# Mutating a nanobody against ribosomal RNA small subunit methyltransferase I

An aspartate on a helix, bordering a largely nonpolar patch, was the most distinctive residue of the site on ribosomal RNA small subunit methyltransferase I from the Terrabacteria group. All structures and outcomes here were computed, with each verdict resting on a predicted interface and none on an experiment.

Target sequence: MSTLFVVATPIGNLEDVSARALRVLGEVGAIAAEDTRVTARLLARHGIRKPLISYRAPVERRGLPRVLSALDAGDVALVSDAGTPTLSDPGDALVGAAWAAGHKVVPIPGPSAIAAALSVAGLGGPGFTFIGYLPRKPGEMRRLLATLADDPKPTVAFESPYRIKRSLAVVDEVLPDRPLALARELTKVHEQVLRGTAAEVASALGDNVRGEITLVIGGKTKG

Starting nanobody: AVQLQASGGGFVQPGGSLRLSCAASGFTVSDYSMGWFRQAPGKEREFVSAILPKVDYAYYADSVKGRFTISRDNSKNTVYLQMNSLRAEDTATYYCAALDPNGNYRAFNTNAEYWGQGTQVTVSS

A model of the two together, with the target as the first chain:
Amino acid sequence: MSTLFVVATPIGNLEDVSARALRVLGEVGAIAAEDTRVTARLLARHGIRKPLISYRAPVERRGLPRVLSALDAGDVALVSDAGTPTLSDPGDALVGAAWAAGHKVVPIPGPSAIAAALSVAGLGGPGFTFIGYLPRKPGEMRRLLATLADDPKPTVAFESPYRIKRSLAVVDEVLPDRPLALARELTKVHEQVLRGTAAEVASALGDNVRGEITLVIGGKTKG
Amino acid sequence: AVQLQASGGGFVQPGGSLRLSCAASGFTVSDYSMGWFRQAPGKEREFVSAILPKVDYAYYADSVKGRFTISRDNSKNTVYLQMNSLRAEDTATYYCAALDPNGNYRAFNTNAEYWGQGTQVTVSS
């Protein structure tokens, strides 16, 4: 029996790695990483040298057996490219397999773009829904937004900088008065948090949007 | 209803081979840790091998490592145990079993959710 540590990592500012995360990363026998090059940069900054195991798809044939073999030999840390390893099929499958094999699974808390965006949005409600990335197709996006019209909970989603303007246009079409918060480049030099309607946020973004976007769509206010 | 049907046992000379099958109905074998256990007369049931859910990763008792191979065929909803280089000490009734998705094989001997009927393997000159 070994321990799989699920370790949160910075979402943009390398100072955000916790002391406990660094200790665990230095103590484990191997590190399961989504992109081993991204993880290697973080480790090098902190003088950590450890075997890295990629768990990118196809996870069932390559990543999972390699990580399970490493767990049979000692403790392993699981990291994603940024933030908390969550909701990814590769990472979730790894956690499930570790439990099935009789290992301990222990979270090492830390950064999450979801938590960071919600904490500054001012759009709290009776909980929230995280939906991953916004739909790419406008019709699918419209159907999603229609389901939110009467929802008292805020909805959190990721979006690419390339698609965000088009997505905001659809939000403006379907939910023109709904308050939004848009967080981009969180923890980085060009960090930006914009609040307002979809039209107001789109206007404030300007033309050269960069970095990953976390969007909070406010819930329906009580009438 | 959940059923596990083990088959393929028989008489074999030392050094021989047998392949056991465990056909499941009422559940999907890839959703469970599936295992083989054996019990010789007068002895307690002991772990032989297990295969994890959704991944082709297996564990073996030290006494069978390198000689036995567990596998799964999802299209037939069946788990197999290929037994090579058989020894007299392998003589036992072999059982297949399933642990629920929230369990693990390390507690399998006492907490298996479903057991099949056994199949006899006899290794003798």
């Amino acid at each position: 029996m070994s321990t799989l540590f699920v370790v949160a990592t910075p979402i943009g500012n390398l100072e955000d790695v916790s002391a406990r995360a660094l200790r665990v990363l230095g103590e484990v026998g191997a590190i399961a990483a989504e992109d081993t090059r991204v993880t290697a940069r973080l480790l090098a900054r902190h003088g950590i040298r450890k075997p890295l195991i990629s768990y990118r798809a196809p996870v069932e044939r390559r990543g999972l057996p390699r990580v399970l073999s490493a767990l049979d030999a000692g403790d392993v840390a699981l990291v994603s490219d940024a933030g908390t390893p969550t909701l990814s099929d590769p990472g979730d499958a790894l956690v499930g397999a570790a439990w099935a094999a009789g290992h301990k699974v222990v979270p090492i808390p830390g950064p999450s773009a979801i938590a960071a965006a919600l904490s500054v949005a001012g759009l709290g409600g009776p909980g929230f829904t995280f939906i991953g990335y916004l739909p790419r197709k406008p019709g699918e996006m419209r159907r999603l937004l229609a389901t939110l019209a009467d929802d008292p909970k805020p909805t959190v989603a990721f979006e690419s900088p390339y698609r965000i303007k088009r997505s905001l246009a659809v939000v403006d079409e379907v939910l023109p008065d709904r308050p939004l918060a848009l967080a981009r480049e969180l923890t980085k030099v060009h960090e930006q948090v914009l609040r307002g309607t979809a039209a107001e946020v789109a206007s404030a973004l300007g033309d050269n949007v960069r970095g990953e976007i976390t969007l909070v769509i406010g819930g329906k206010t009580k009438g | 209803a959940v059923q596990l049907q083990a088959s393929g046992g028989g008489f074999v000379q030392p050094g021989g081979s047998l392949r056991l099958s465990c056909a499941a109905s009422g559940f999907t074998v890839s959703d469970y840790s599936m295992g083989w256990f054996r019990q010789a007369p007068g002895k307690e049931r002991e772990f032989v091998s297990a295969i994890l859910p959704k991944v082709d990763y297996a564990y073996y008792a030290d006494s069978v490592k390198g000689r036995f191979t567990i596998s799964r065929d999802n299209s037939k909803n069946t788990v197999y145990l290929q037994m090579n280089s058989l020894r007299a000490e392998d003589t036992a009734t072999y059982y297949c079993a399933a642990l629920d998705p929230n369990g693990n094989y390390r507690a399998f001997n006492t907490n298996a959710e479903y057991w099949g009927q056994g199949t006899q393997v006899t290794v003798s000159s």

In the starting model, target Asp72 formed hydrogen bonds with Tyr57 and Tyr59 in the binder's CDR2 loop and a salt bridge with Arg106 in CDR3. Binder Leu52, Pro53 and Val55 covered the target's nonpolar Leu64, Pro65, Leu68, Ala100 and Ala101, while CDR3 lay across the end of the helix bearing those alanines. Each step mutated the best design so far, called the parent.

## Step 1: N104D

N104D was predicted to bind far worse. Binder Asn104 had rested against target Ala100 and Gly102, and the variant could not be placed reliably. Because aspartate is nearly the same shape, charge was the likely cause: exposed carbonyls at a helix's C-terminal end tend to repel a carboxylate.

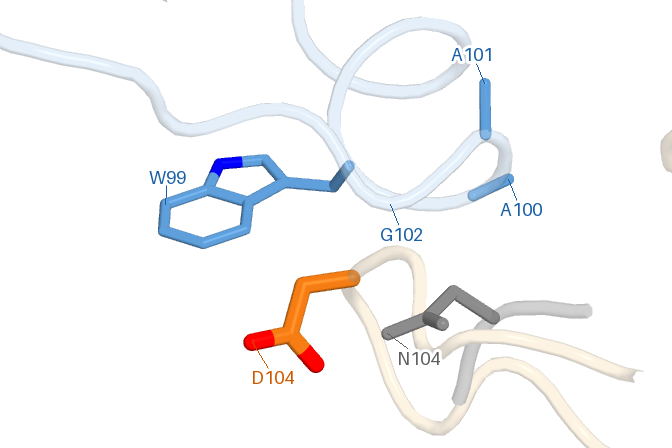
N104D laid onto the parent's pose near target Ala100 and Gly102, with the old side chain gray, the new one orange and target residues blue. In every panel, a dashed line is a polar contact in that particular model; the text follows the consensus of the predictions, so the two can differ.

## Step 2: Y59W + Y105W + R106L

Y59W + Y105W + R106L brought a large predicted loss. Binder Tyr59 and Arg106 had made polar contacts with target Asp72, and Tyr105 had packed against target Ala101. The mutations removed the hydroxyl and positive charge that suited the aspartate, which may explain why no dependable pose emerged.

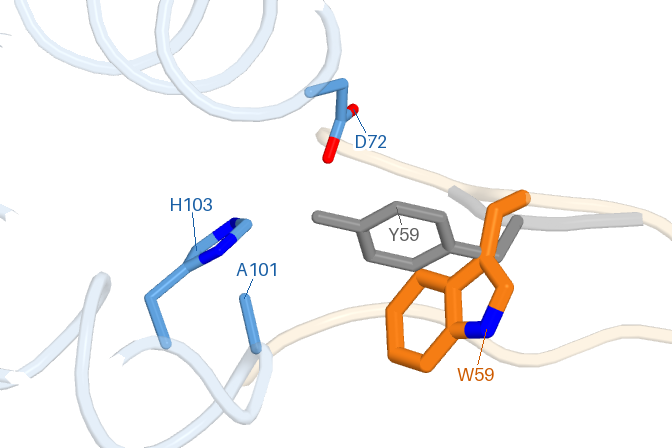
Y59W on the parent's pose, with target Asp72, Ala101 and His103.

## Step 3: P53G + N104P + Y105W

With P53G + N104P + Y105W, the modelled interface deteriorated. All three original binder residues had met target Ala100, Tyr105 through a hydrogen bond between backbones. Glycine and proline could have reshaped the loops, but the variant's placement was uncertain and no mutation could be singled out.

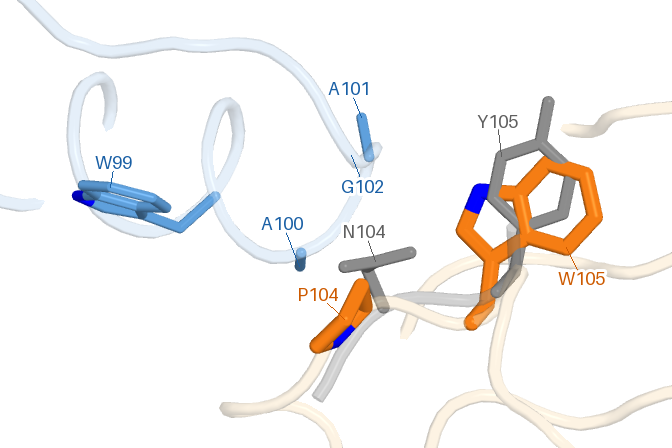
Y105W and N104P beside target Trp99 to Gly102.

## Step 4: S33D + Y59N + N104D

S33D + Y59N + N104D came out far behind in the prediction. Binder Ser33, in CDR1, had only grazed target Ala100, whereas Tyr59 had reached target Asp72, probably too far for asparagine. No clear pose formed, and N104D alone had already caused a large setback, so the other mutations could not be judged.

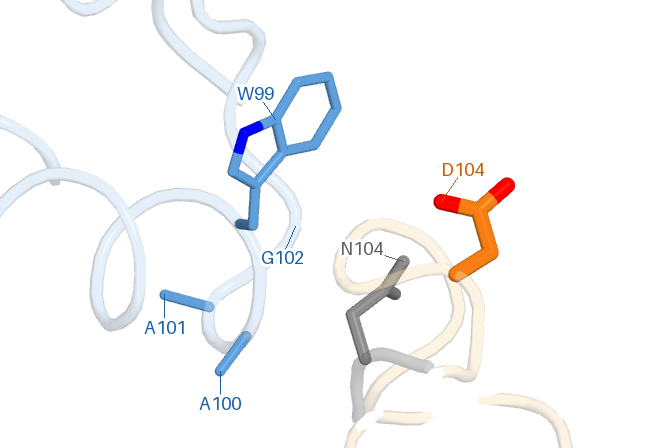
N104D superposed on the parent's pose, with target Trp99 to Gly102.

## Step 5: G103E

G103E was predicted to bind better, and the variant became the parent. Binder Gly103 had brushed target Trp99 and Ala100, and Glu103 brushed only Ala100. Elsewhere, binder Tyr57 gained packing against target Asp72. The glutamate formed no salt bridge with the target, so its benefit was probably indirect, perhaps from a sizeable side chain restraining CDR3.

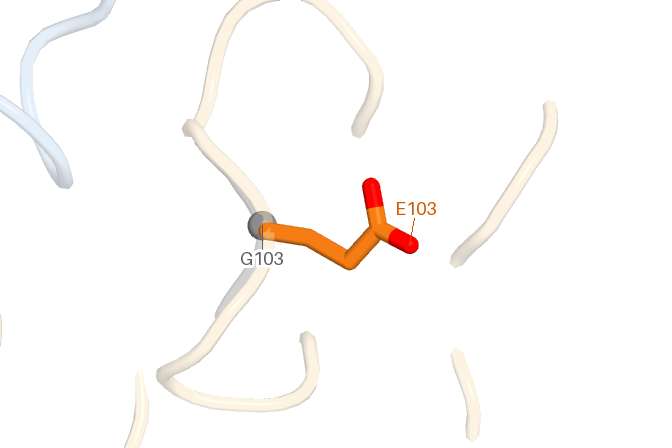
G103E, with no target residue near enough to draw.

## Step 6: K54R + Y105R

K54R + Y105R was expected to reduce affinity sharply. Binder Lys54 had lacked a steady target contact, while Tyr105 had bonded to the backbone of target Ala100 and leaned on Ala101. The variant found no settled position. Arginine could make the same backbone bond, so loss of the aromatic ring was a plausible but unisolated cause.

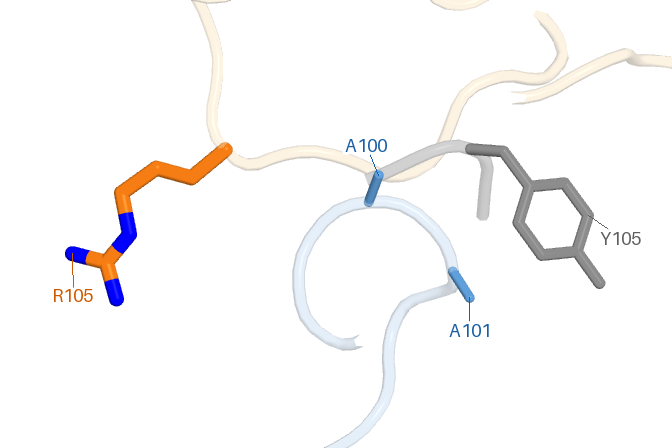
Y105R on the parent's pose, next to target Ala100 and Ala101.

## Step 7: Y57V + N104M

A large predicted loss followed Y57V + N104M. Binder Tyr57 had lain along target Pro65, Leu68, Ser69 and Asp72, hydrogen bonding to Asp72 and the Ser69 backbone, and Asn104 had touched target Gly102. The new contacts were unresolved, but valine has neither the reach nor the hydroxyl that tyrosine had used along this helix.

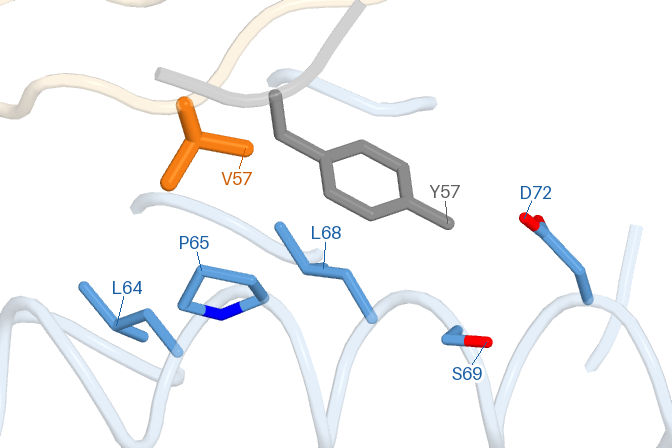
Y57V with target Leu64, Pro65, Leu68, Ser69 and Asp72.

## Step 8: S33T + A107D + N111G

The modelled interface deteriorated greatly with S33T + A107D + N111G. Binder Ser33 had made only glancing contact with target Ala100, and Ala107 and Asn111 had no steady target partners. The variant nevertheless lacked a reliable pose, a result the contacts did not explain.

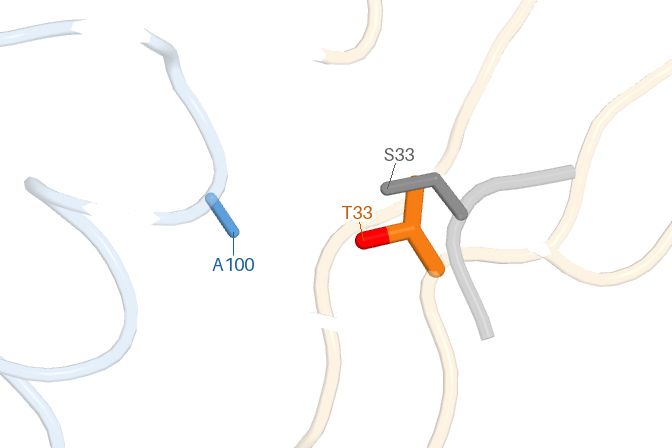
S33T near target Ala100.

## Step 9: V55L + N104Y + R106S

V55L + N104Y + R106S was predicted to bind much worse than the parent. Binder Val55 had fitted against target Leu64, Pro65 and Leu68, Asn104 had met target Gly102, and Arg106 had hydrogen bonded to the backbone of target Ala101. Crowding by the larger residues or serine's short reach might have mattered, but the complex was too uncertain to tell.

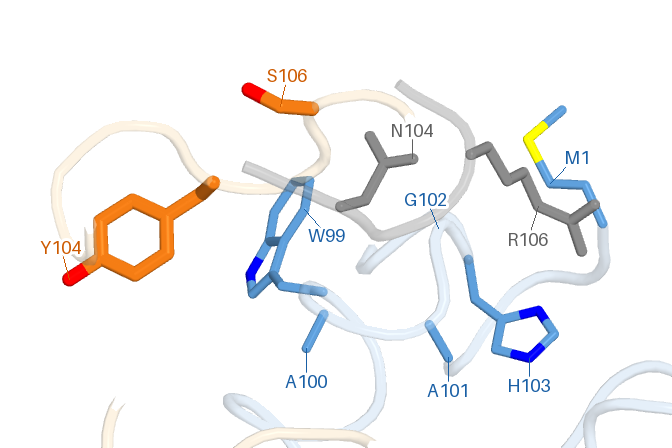
N104Y and R106S on the parent's pose, with target Met1 and Trp99 to His103.

## Step 10: P53A + K54F + E103G

P53A + K54F + E103G fell far behind in the prediction. Binder Ala53 lost proline's packing against target Ala100, the backbone of Phe54 gained a hydrogen bond to target Arg61, and Gly103 skimmed target Ala100 as glutamate had. Undoing G103E probably contributed, although these modest changes did not account for the size of the loss.

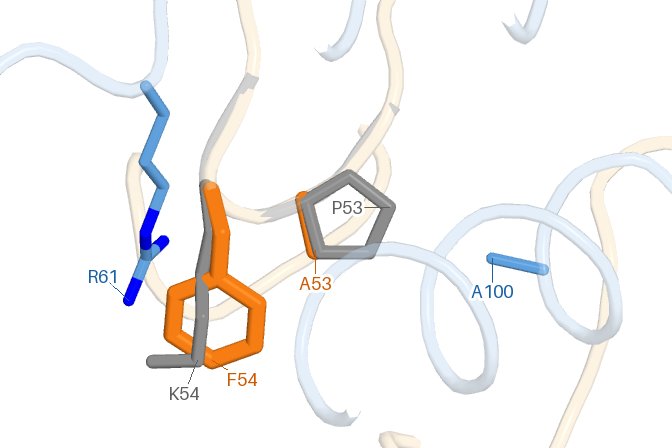
K54F and P53A with target Arg61 and Ala100.

## Step 11: E103Y + Y105W + N111L

E103Y + Y105W + N111L was expected to reduce affinity. Binder Trp105 kept tyrosine's backbone bond with target Ala100 and its packing against Ala101, and added a hydrogen bond to the Ala101 backbone. Binder position 103 remained marginal, and 111 still had no steady contact. The extra bond thus did not ensure a gain, and the contacts left the loss unexplained.

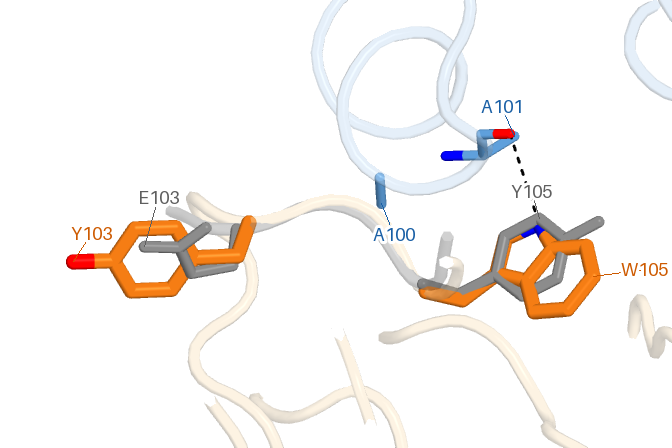
Y105W and E103Y beside target Ala100 and Ala101.

## Step 12: Y59H + Y105W + R106Y

Y59H + Y105W + R106Y produced a steep predicted loss. The three original binder residues had converged on target Ala101, with Tyr59 also bonding to target Asp72. No trustworthy pose remained. Histidine may have fallen short of the aspartate, or the adjacent new rings may have crowded the helix end.

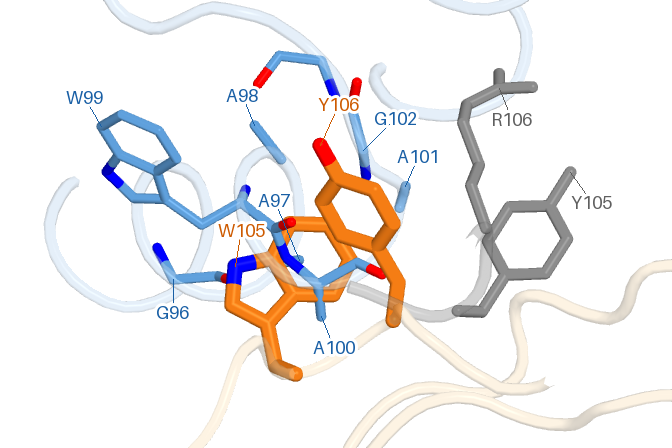
R106Y and Y105W on the parent's pose, along target Gly96 to His103.

## Step 13: L52V + Y57L

After L52V + Y57L, predicted binding was far worse. Binder Leu52 had spanned target Leu68, Ala100 and Ala101, linking two helices, while Tyr57 had bonded to target Ser69 and Asp72. The variant had no well-defined placement. Both replacements were hydrophobic, suggesting that this surface also required reach or hydrogen bonding.

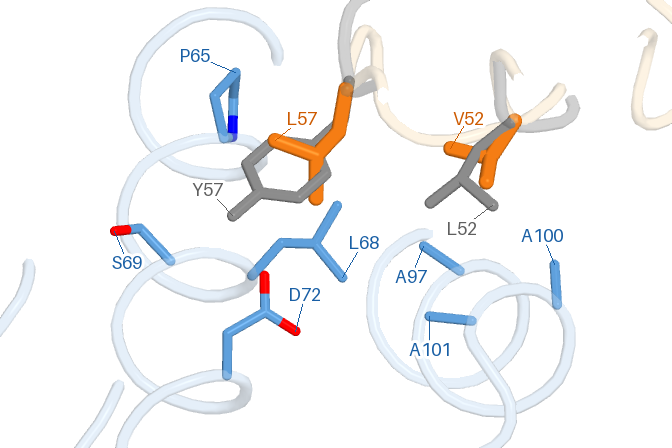
Y57L and L52V on the parent's pose, with target residues including Leu68, Asp72 and Ala101.

## Step 14: Y59F + R106Y

Y59F + R106Y made the modelled interface deteriorate severely. Binder Tyr59 had hydrogen bonded to target Asp72, and Arg106 to the backbone of target Ala101. The variant could not be positioned with confidence. Since phenylalanine retained the ring, the missing hydroxyl, the arginine replacement or both were probably responsible.

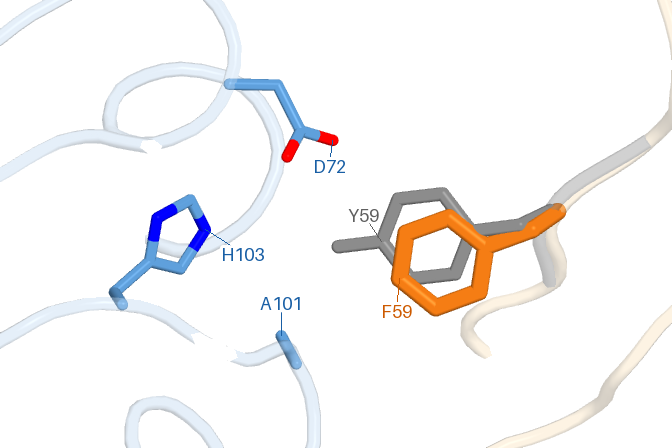
Y59F on the parent's pose, near target Asp72, Ala101 and His103.

## Step 15: S33T + P53A

S33T + P53A came out ahead in the prediction, and both mutations joined G103E in the parent. Neither new residue kept its predecessor's contact with target Ala100, and binder Arg106 lost its hydrogen bond to the backbone of target Ala101, so the contacts did not explain the gain. Each mutation had earlier appeared in a losing combination, showing how little a group's outcome says about one member.

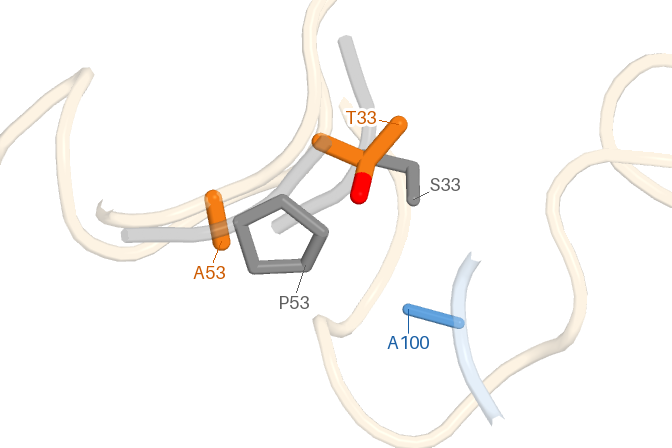
P53A and S33T near target Ala100.

## Step 16: E103S + F108W + N111G

E103S + F108W + N111G gave a predicted loss. Binder Ser103 lightly touched target Trp99 and Ala100, and binder positions 108 and 111 still made no steady contact. Binder Asn104 gained packing against target Ala100, but Tyr57 lost its packing against target Asp72. This mirrored step 5, hinting that a small residue at 103 supported the interface less well.

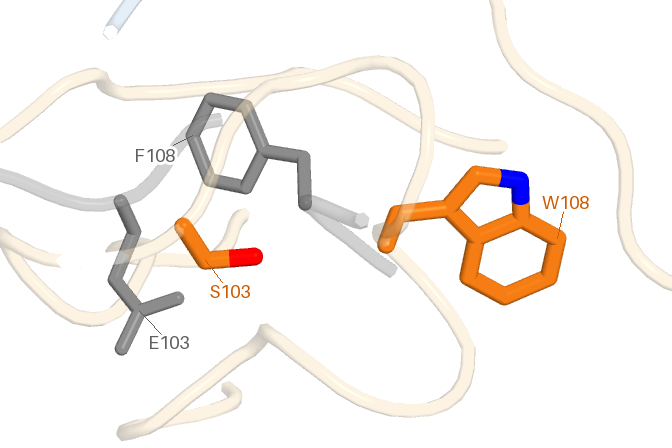
E103S and F108W, with no target residue within drawing range.

## Step 17: N102Y + E103Y + N104P

N102Y + E103Y + N104P was expected to enhance affinity and was carried forward. Binder Tyr102, like asparagine, had no steady target contact, and Tyr103 still only grazed target Ala100. Pro104 exchanged asparagine's packing against target Gly102 for light contact with Trp99, Ala100 and Gly102. With no new firm contact, a better-organized CDR3 was a possible explanation, though no mutation could be credited alone.

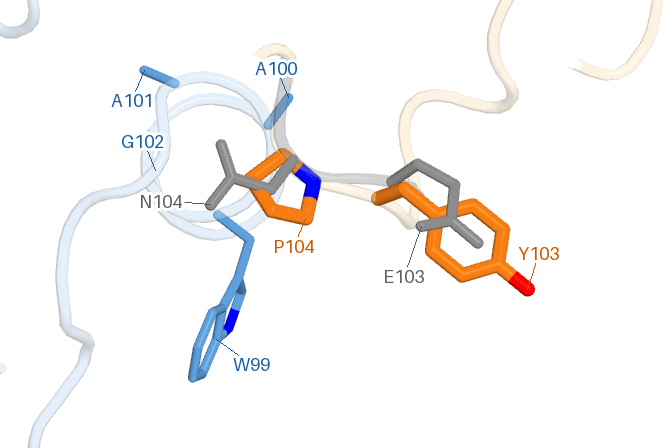
N104P and E103Y beside target Trp99 to Gly102.

## The resulting design: S33T + P53A + N102Y + G103Y + N104P

The design from step 17 was the best overall. It had a confidently modelled interface and was predicted to bind far better than the starting nanobody.

Final sequence: AVQLQASGGGFVQPGGSLRLSCAASGFTVSDYTMGWFRQAPGKEREFVSAILAKVDYAYYADSVKGRFTISRDNSKNTVYLQMNSLRAEDTATYYCAALDPYYPYRAFNTNAEYWGQGTQVTVSS

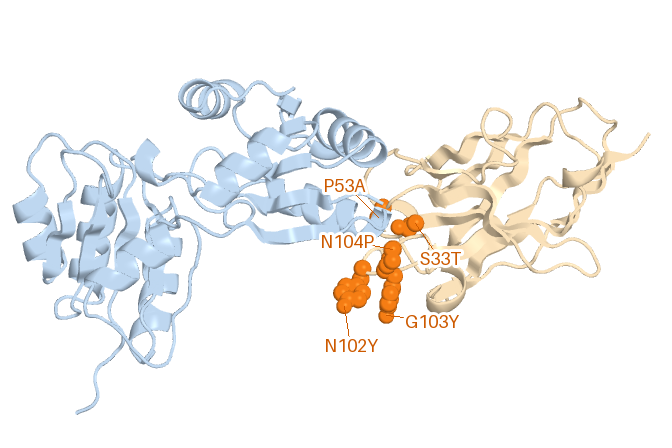
The whole final complex, with the target pale blue, the binder pale orange and side chains that differ from the start as orange spheres.

## What the predictions favored

Five unchanged binder residues carried the final interface. The predictions favored aliphatic side chains over the nonpolar patch, with Leu52 against target Leu68, Ala100 and Ala101, and Val55 against target Leu64 and Pro65. At binder positions 57 and 59 they favored tyrosines, whose rings provided packing and whose hydroxyls suited target Asp72. Binder Tyr105 held the helix end by packing against target Ala101 and pairing its backbone with that of Ala100. Every variant that altered one of these five fell behind, although always alongside other mutations.

The predicted gains came from the binder's rim: glutamate at 103, then threonine at 33 with alanine at 53, then tyrosines at 102 and 103 with proline at 104. The clearest thing to avoid was aspartate at binder position 104. Combinations that replaced Arg106 or put a small residue back at 103 also fared poorly. Overall, the predictions favored preserving the tyrosine and aliphatic core while varying the loop residues around it.